Designing a minibinder against a PemK/MazF family toxin

The surface the binder covers runs along a helix near the target's C-terminus, where charged side chains alternate with hydrophobic ones, and extends to a loop containing proline and tryptophan. The target is a PemK/MazF family toxin from a type II toxin-antitoxin system of Alphaproteobacteria.

Target sequence: MTPTAGNKPIPQDGDVVWVDFDPVKGKEQAGPRPAVILSTAPMHEASRMAIICPVTSNLNPWPAKVFLPEGFSVKGAILVDQVRSVDRTMRGFRFIARIPDEILAEARFKLAALIGIDLFAIARGAGQN

The binder has 63 residues and three helices, and starts as: MEKTEEEKREEAAKKGMKIYWRLRREGKSGSYSSLSPSELSDVLAYMYVSVRHPEFYFYFLKQ

The predicted pose of the binder on its target:
Amino acid sequence: MTPTAGNKPIPQDGDVVWVDFDPVKGKEQAGPRPAVILSTAPMHEASRMAIICPVTSNLNPWPAKVFLPEGFSVKGAILVDQVRSVDRTMRGFRFIARIPDEILAEARFKLAALIGIDLFAIARGAGQN
Amino acid sequence: MEKTEEEKREEAAKKGMKIYWRLRREGKSGSYSSLSPSELSDVLAYMYVSVRHPEFYFYFLKQ
Repeated sequence: MTPTAGNKPIPQDGDVVWVDFDPVKGKEQAGPRPAVILSTAPMHEASRMAIICPVTSNLNPWPAKVFLPEGFSVKGAILVDQVRSVDRTMRGFRFIARIPDEILAEARFKLAALIGIDLFAIARGAGQN
Repeated sequence: MEKTEEEKREEAAKKGMKIYWRLRREGKSGSYSSLSPSELSDVLAYMYVSVRHPEFYFYFLKQ
């Protein structure tokens, strides 16, 4: 098929997009849900996959939630424990907004901790030999 | 007896919890630029401990 180059935007990390979670897979409910993109543009240039976290409107406290700031155009919290890989060419992303850099950093920090990366041990520089 | 790195992190996490939820209450989640380096370190410790040790998180919620 014709590659459509030109000015087509490449999805960026920190973008909040509507993602149509198909009932076959997600099964919660069909229909679009907001999600934050964690993967970066180089991955999106080289692959059809993107790594995303859904946004929930449920603000009950949970350690893996990253609360969006008051006044942000999308209400809710990022669920980093529901990180997933999706085929962005099959699902279509519709841009909504971009989260502040510090919110993206928080999401990445919590995800790293969740999957067992000890950033404190790495950062201490204990005998960088 | 000498405190372990985990024990030091948990102590910092208790301090960081107060800062983290104050920012959330004020509608300033993620607004870390006004924190001192020590305060930021405490907040990071809280985030780390809370996702790694959910029992710790629920303990703080009861406080």

At the outset, the binder's second helix lies against the target's Phe109, Lys110, Ala113, Leu114 and Phe120. Its first helix reaches the target's Phe67, Glu106 and Asp118, and its third meets the target loop of Pro61, Trp62 and Pro63.

All structures here, and all verdicts on whether binding rises, falls or holds, come from computation rather than measurement. Each mutant carries one substitution and is compared with the running best, initially the starting design.

1. Lysine in place of Tyr57, in the binder's third helix, is predicted to be neutral. The tyrosine rests on the target's Pro61, Trp62 and Pro63 and hydrogen-bonds to the Trp62 backbone, whereas the lysine makes no lasting contact. The binder's Phe58 also leaves Trp62, but its Phe60 moves onto that same loop, so one aromatic ring may be standing in for another. The running best is unchanged.

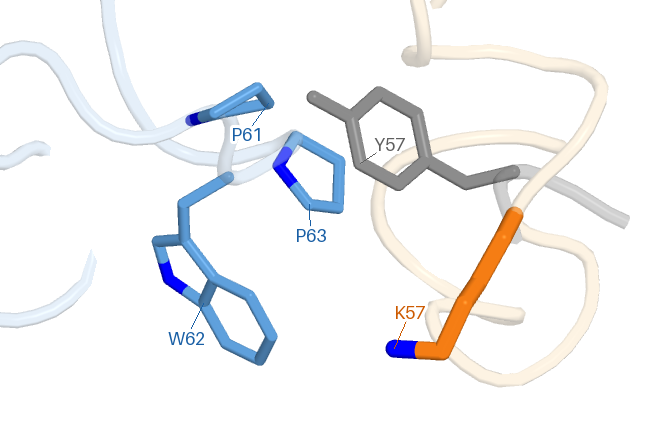
Lysine in place of binder Tyr57 beside target Pro61, Trp62 and Pro63, with the old side chain gray, the new one orange and target residues blue. These views use one predicted model apiece and draw its polar contacts as dashes; the discussion ignores those that don't recur across predictions.

2. Alanine in place of Tyr20, in the first helix, is predicted to leave binding about the same. Hydrogen bonds to the target's Glu106 and Lys110 disappear, and alanine offers nothing in return. These bonds seem dispensable in this design, perhaps because water can satisfy the same charged groups. Tyr20 stays.

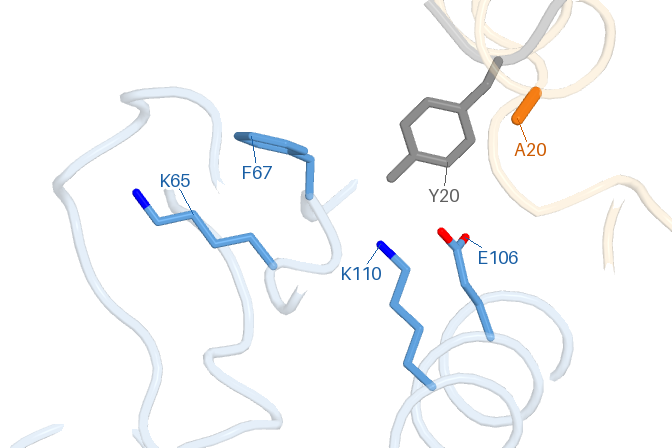
Alanine in place of binder Tyr20, with target Lys65, Phe67, Glu106 and Lys110.

3. With tryptophan in place of Ala45, in the second helix, predicted binding holds steady. Alanine only grazes the target's Phe120, while the large indole ring packs against it. However, the binder's Arg9 loses both its contact with Phe120 and its salt bridge to the target's Asp118. Gain and loss plausibly cancel, and the substitution is dropped.

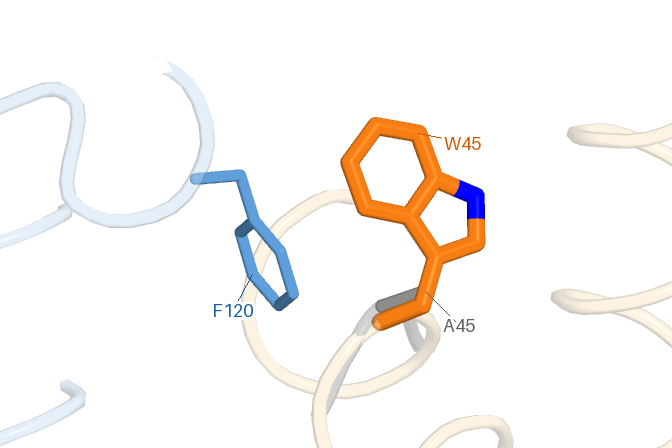
Tryptophan in place of binder Ala45, with target Phe120.

4. Lysine in place of Ser50, also in the second helix, is predicted to diminish binding. The serine just brushes the target's Pro63, and the mutant yields no reliable bound structure. A long, charged side chain may be hard to accommodate here, though there are no new contacts to inspect.

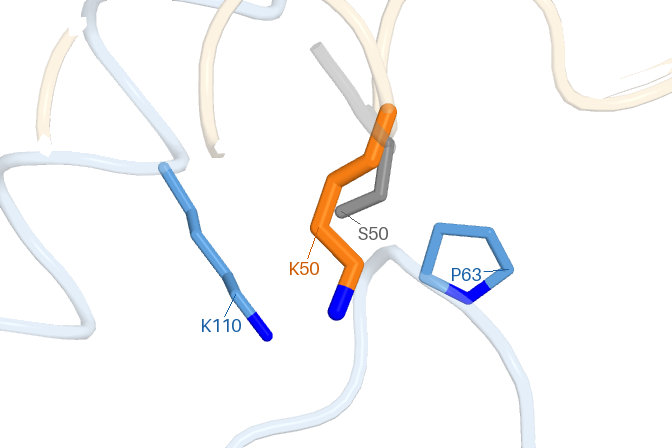
Lysine in place of binder Ser50, with target Pro63 and Lys110.

5. Tryptophan in place of Ser29, in the loop after the first helix, is predicted to be neutral. Serine touches the target's Phe67, whereas tryptophan lies on its Pro69 and Ile103. Elsewhere, the binder's Phe58 gains contact with target Pro61, and its Lys8 approaches the similarly charged target Arg124. The contacts are rearranged without evident profit, so Ser29 remains.

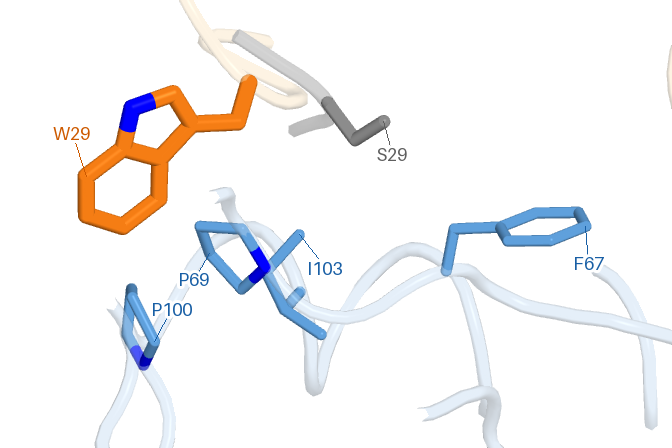
Tryptophan in place of binder Ser29, with target Phe67, Pro69, Pro100 and Ile103.

6. Isoleucine in place of Leu44, in the second helix, is predicted to preserve binding. Both isomers pack against the target's Phe109 and Phe120, and isoleucine also reaches Leu119, while the binder's Lys8 again nears target Arg124. This hydrophobic patch appears to accept either shape. Leucine is retained.

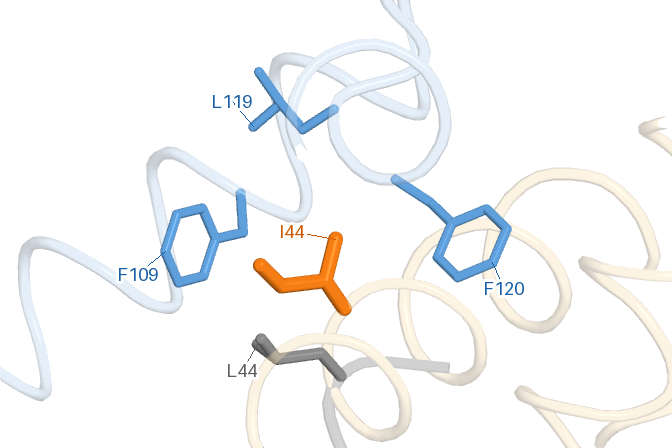
Isoleucine in place of binder Leu44, with target Phe109, Leu119 and Phe120.

7. The mutant with valine in place of Tyr57 is predicted to bind more weakly. No trustworthy complex emerges. Valine lacks the broad ring that tyrosine lays over the target's Pro61, Trp62 and Pro63, and its branched side chain is less suited to a helix. Since lysine is tolerated, loss of the ring cannot be the whole explanation.

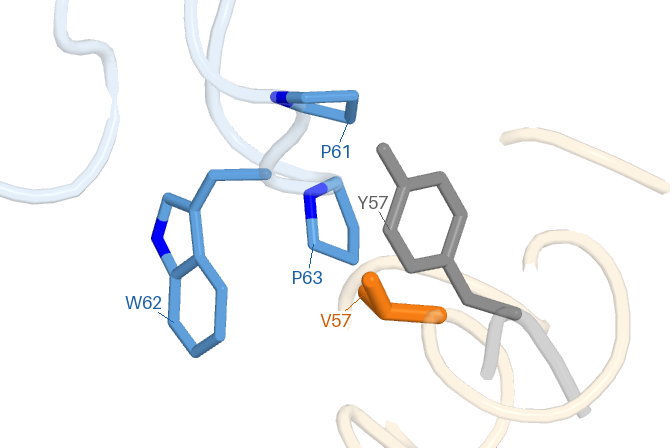
Valine in place of binder Tyr57, with target Pro61, Trp62 and Pro63.

8. Tyrosine in place of Ser50 is predicted to be deleterious. As with lysine, the binder finds no convincing placement on the target. The two replacements differ in chemistry but are both much larger than serine, which suggests limited room beside the target's Pro63.

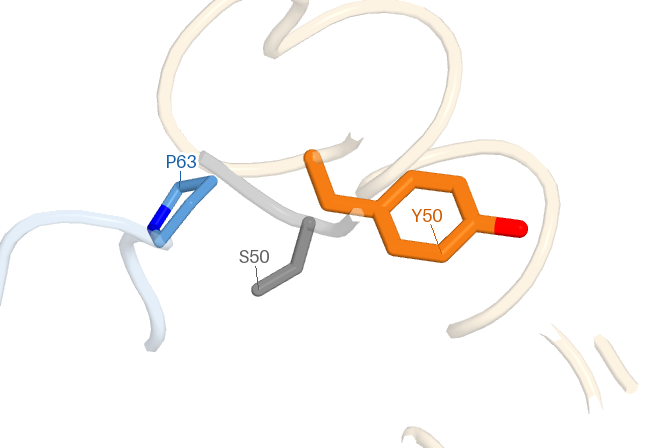
Tyrosine in place of binder Ser50, with target Pro63.

9. Arginine in place of Tyr57 is predicted to diminish binding. The tyrosine's packing and backbone hydrogen bond at the target's Trp62 loop give way to an uncertain binding arrangement. Lysine carries the same charge without this penalty, and the contacts do not explain the difference. The starting design is still the running best.

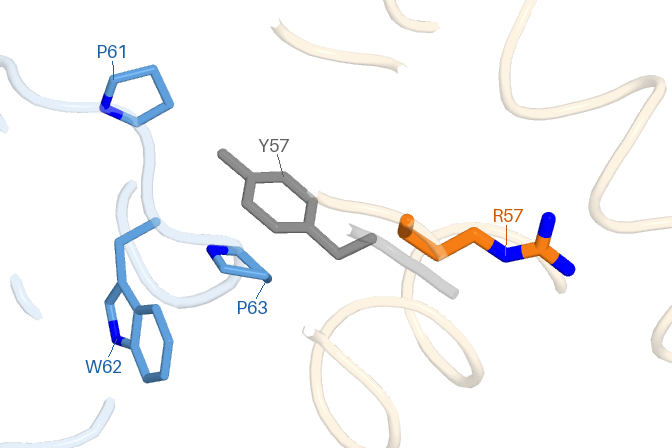
Arginine in place of binder Tyr57, with target Pro61, Trp62 and Pro63.

10. Leucine in place of Lys28, in the loop after the first helix, is predicted to boost binding. Lysine has no stable partner, but leucine settles against the target's Pro69 and Pro100, and the binder's Ser31 gains contact with target Glu102. Proline rings offer nonpolar surface that probably suits leucine better than a flexible, charged chain. This mutant becomes the running best.

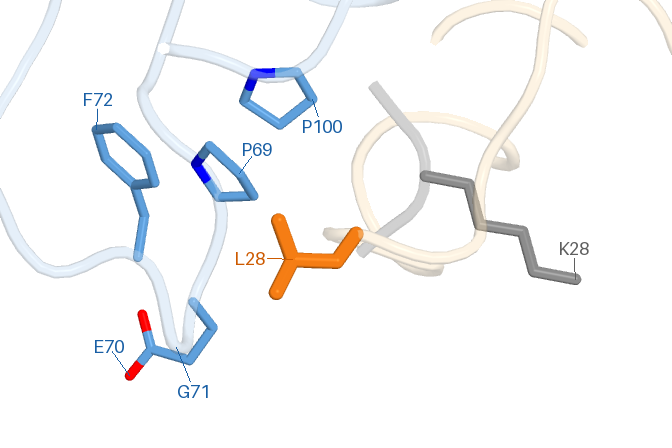
Leucine in place of binder Lys28, with the old binder overlaid on the new pose, near target Pro69, Glu70, Gly71, Phe72 and Pro100.

11. Tyrosine in place of Phe60, in the third helix, is predicted to be beneficial. Neither ring makes steady contact with the target. The binder's Phe58 gains packing on target Pro63, while its Ser31 loses target Glu102. The added hydroxyl may act indirectly, by shifting how this helix sits, but the contacts leave the cause open. Tyr60 joins Leu28 in the running best.

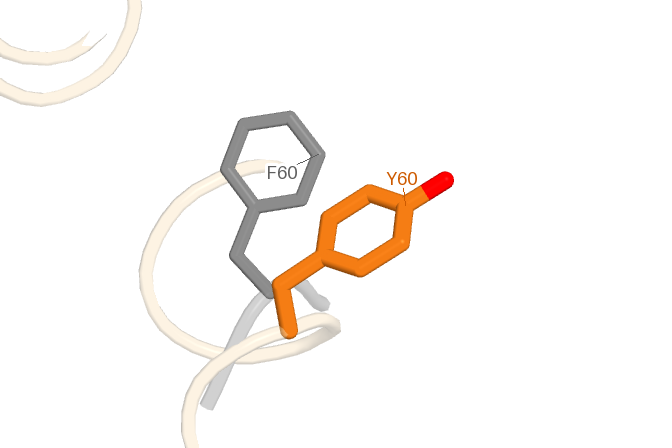
Tyrosine in place of binder Phe60, with no target residue near enough to draw.

12. With asparagine in place of Tyr20, the binder is predicted to bind more weakly. The shorter side chain gives up the hydrogen bonds to target Glu106 and Lys110 and the packing on Glu106, which the binder's Met47 now touches. Alanine lost those bonds without a predicted cost, but in the starting design. Either the tyrosine matters more now, or asparagine's poor fit to helices is responsible. Tyr20 is kept.

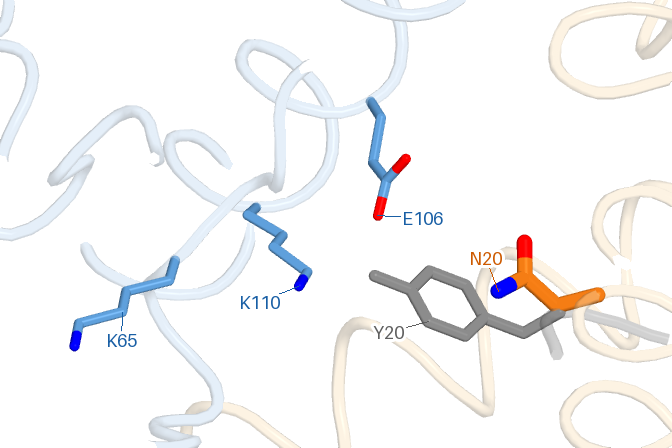
Asparagine in place of binder Tyr20, with target Lys65, Glu106 and Lys110.

13. Phenylalanine in place of Leu28 is predicted to be neutral. In the current running best, leucine no longer holds a steady target contact, and phenylalanine packs against target Glu102. The position seems to accept either hydrophobic residue without depending on a fixed partner, which calls for caution about the earlier proline explanation. Leu28 stays.

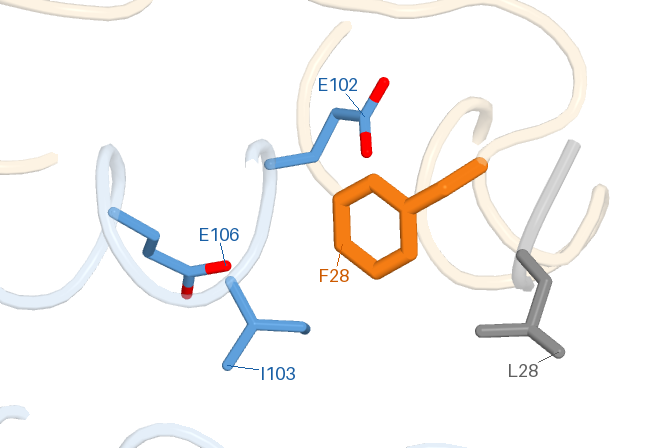
Phenylalanine in place of binder Leu28, with the old binder overlaid on the new pose, near target Glu102, Ile103 and Glu106.

14. Leucine in place of Met47, in the second helix, is predicted to be deleterious. Methionine lies against the target's Phe109 and Lys110, but leucine reaches only Phe109. Although both are hydrophobic, the longer, unbranched methionine is probably better able to span that surface, and it is retained.

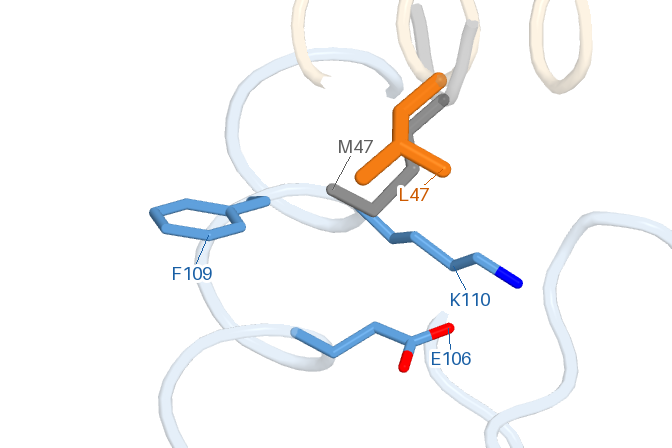
Leucine in place of binder Met47, with target Glu106, Phe109 and Lys110.

15. Alanine in place of Arg9, in the first helix, is predicted to diminish binding. The salt bridge to target Asp118 and the packing on Phe120 both vanish. The binder's Ala12, Tyr32 and Leu44 also lose contact with target Phe120, Phe109 and Leu119, respectively, although its Met47 and Tyr48 gain contacts. Tryptophan at binder position 45 may have offset the earlier loss of Arg9's contacts, and nothing here appears to compensate fully. Arg9 remains.

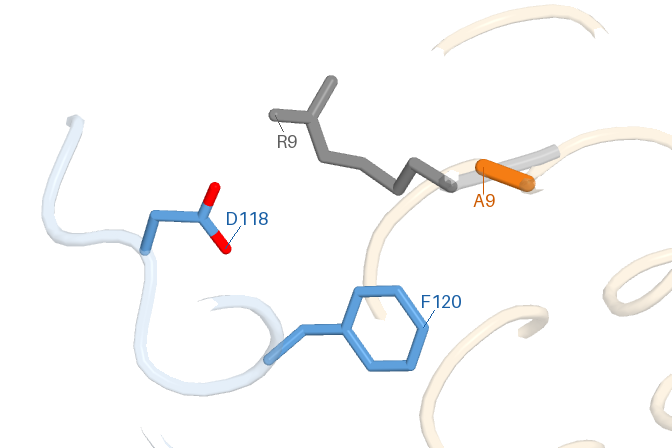
Alanine in place of binder Arg9, with target Asp118 and Phe120.

16. The mutant with tyrosine in place of Glu5, early in the first helix, is predicted to bind more tightly. Glutamate forms a salt bridge with the target's Arg124. Tyrosine trades this for a hydrogen bond to target Asp118 and packing on Phe120 and Ala121. A ring that covers nonpolar surface while its hydroxyl meets a carboxylate is likely worth more here than the ion pair. The running best now includes Tyr5.

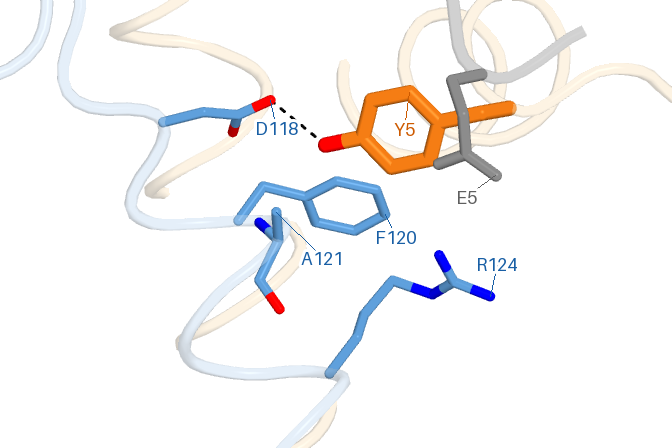
Tyrosine in place of binder Glu5, with target Asp118, Phe120, Ala121 and Arg124.

17. Alanine in place of Ser41, in the second helix, makes no appreciable difference to predicted binding. Both small side chains touch the target's Phe120, so the serine hydroxyl appears to add little. The substitution is not carried forward.

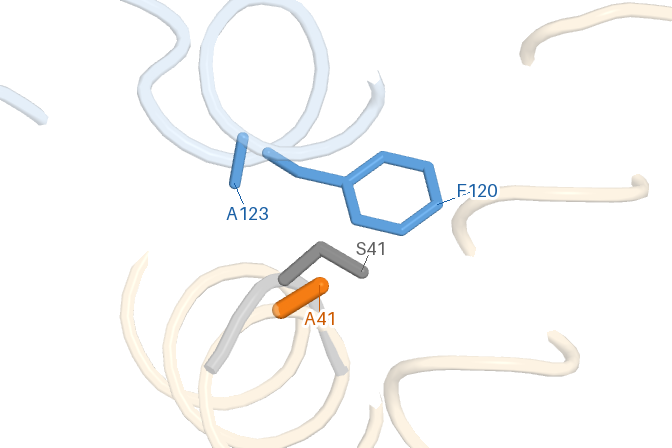
Alanine in place of binder Ser41, with target Phe120 and Ala123.

18. Asparagine in place of Ser31, in the loop after the first helix, is predicted to be deleterious. Each residue only skims the target's Glu102, so the contacts offer no explanation. An effect on the shape of the binder's loop is possible. Ser31 stays.

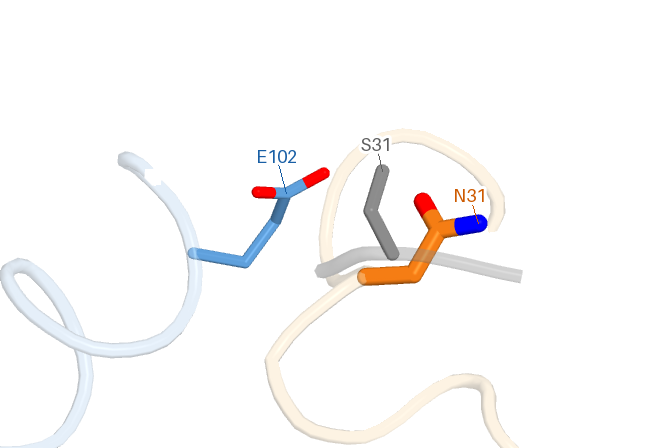
Asparagine in place of binder Ser31, with target Glu102.

19. Leucine in place of Lys8, in the first helix, is predicted to diminish binding sharply. The lysine sits close to the target's Arg124, so removing its positive charge might seem helpful, yet the mutant has no dependable bound structure. Lysine may support the binder's own helix or its orientation, though the contacts do not establish this. Lys8 is retained.

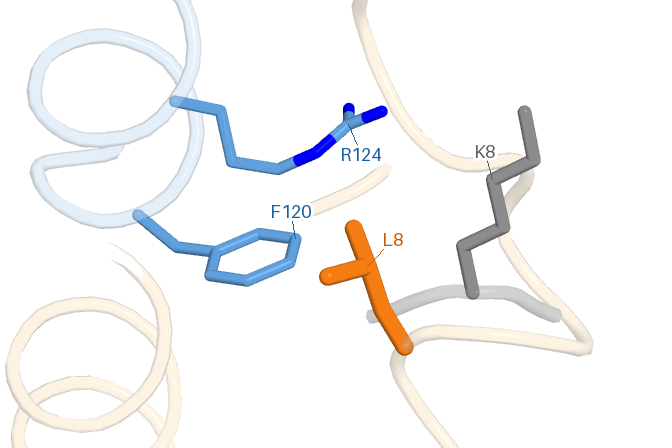
Leucine in place of binder Lys8, with the mutant overlaid on the earlier design's pose, near target Phe120 and Arg124.

The best design overall carries tyrosine in place of Glu5, leucine in place of Lys28 and tyrosine in place of Phe60. It is predicted to bind far more tightly than the starting design, and its interface is modelled with confidence.

Final sequence: MEKTYEEKREEAAKKGMKIYWRLRREGLSGSYSSLSPSELSDVLAYMYVSVRHPEFYFYYLKQ

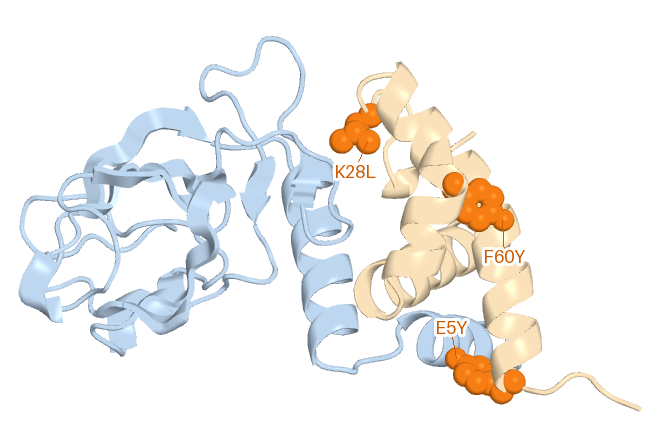
The whole final complex, with the target pale blue, the binder pale orange and side chains that differ from the start as orange spheres.

The predictions favor a hydrophobic second helix laid across the target's Phe109, Lys110, Ala113 and Leu114. At its center, binder position 47 prefers methionine to leucine, and position 44 accepts leucine or isoleucine. The binder's Tyr48, Val51 and Arg52 also line this face, but are untested. Around the target's Asp118 and Phe120, the favored side chains combine packing with a polar interaction: tyrosine at binder position 5 and arginine at 9, with serine or alanine sufficient at 41.

Toward the edges, the predictions favor a hydrophobic residue at binder position 28, which ends up against target Ile103, and tyrosine at 60, apparently acting indirectly. They support keeping the binder's Tyr57 on the target's Pro61–Pro63 loop and its Tyr20 beside target Glu106 and Lys110, although each tolerates one of the replacements tried.

In the binder, the predictions argue against bulky residues at 50, valine or arginine at 57, asparagine at 20 or 31, alanine at 9 and, most strongly, leucine at 8, where lysine is favored despite the positive charge nearby.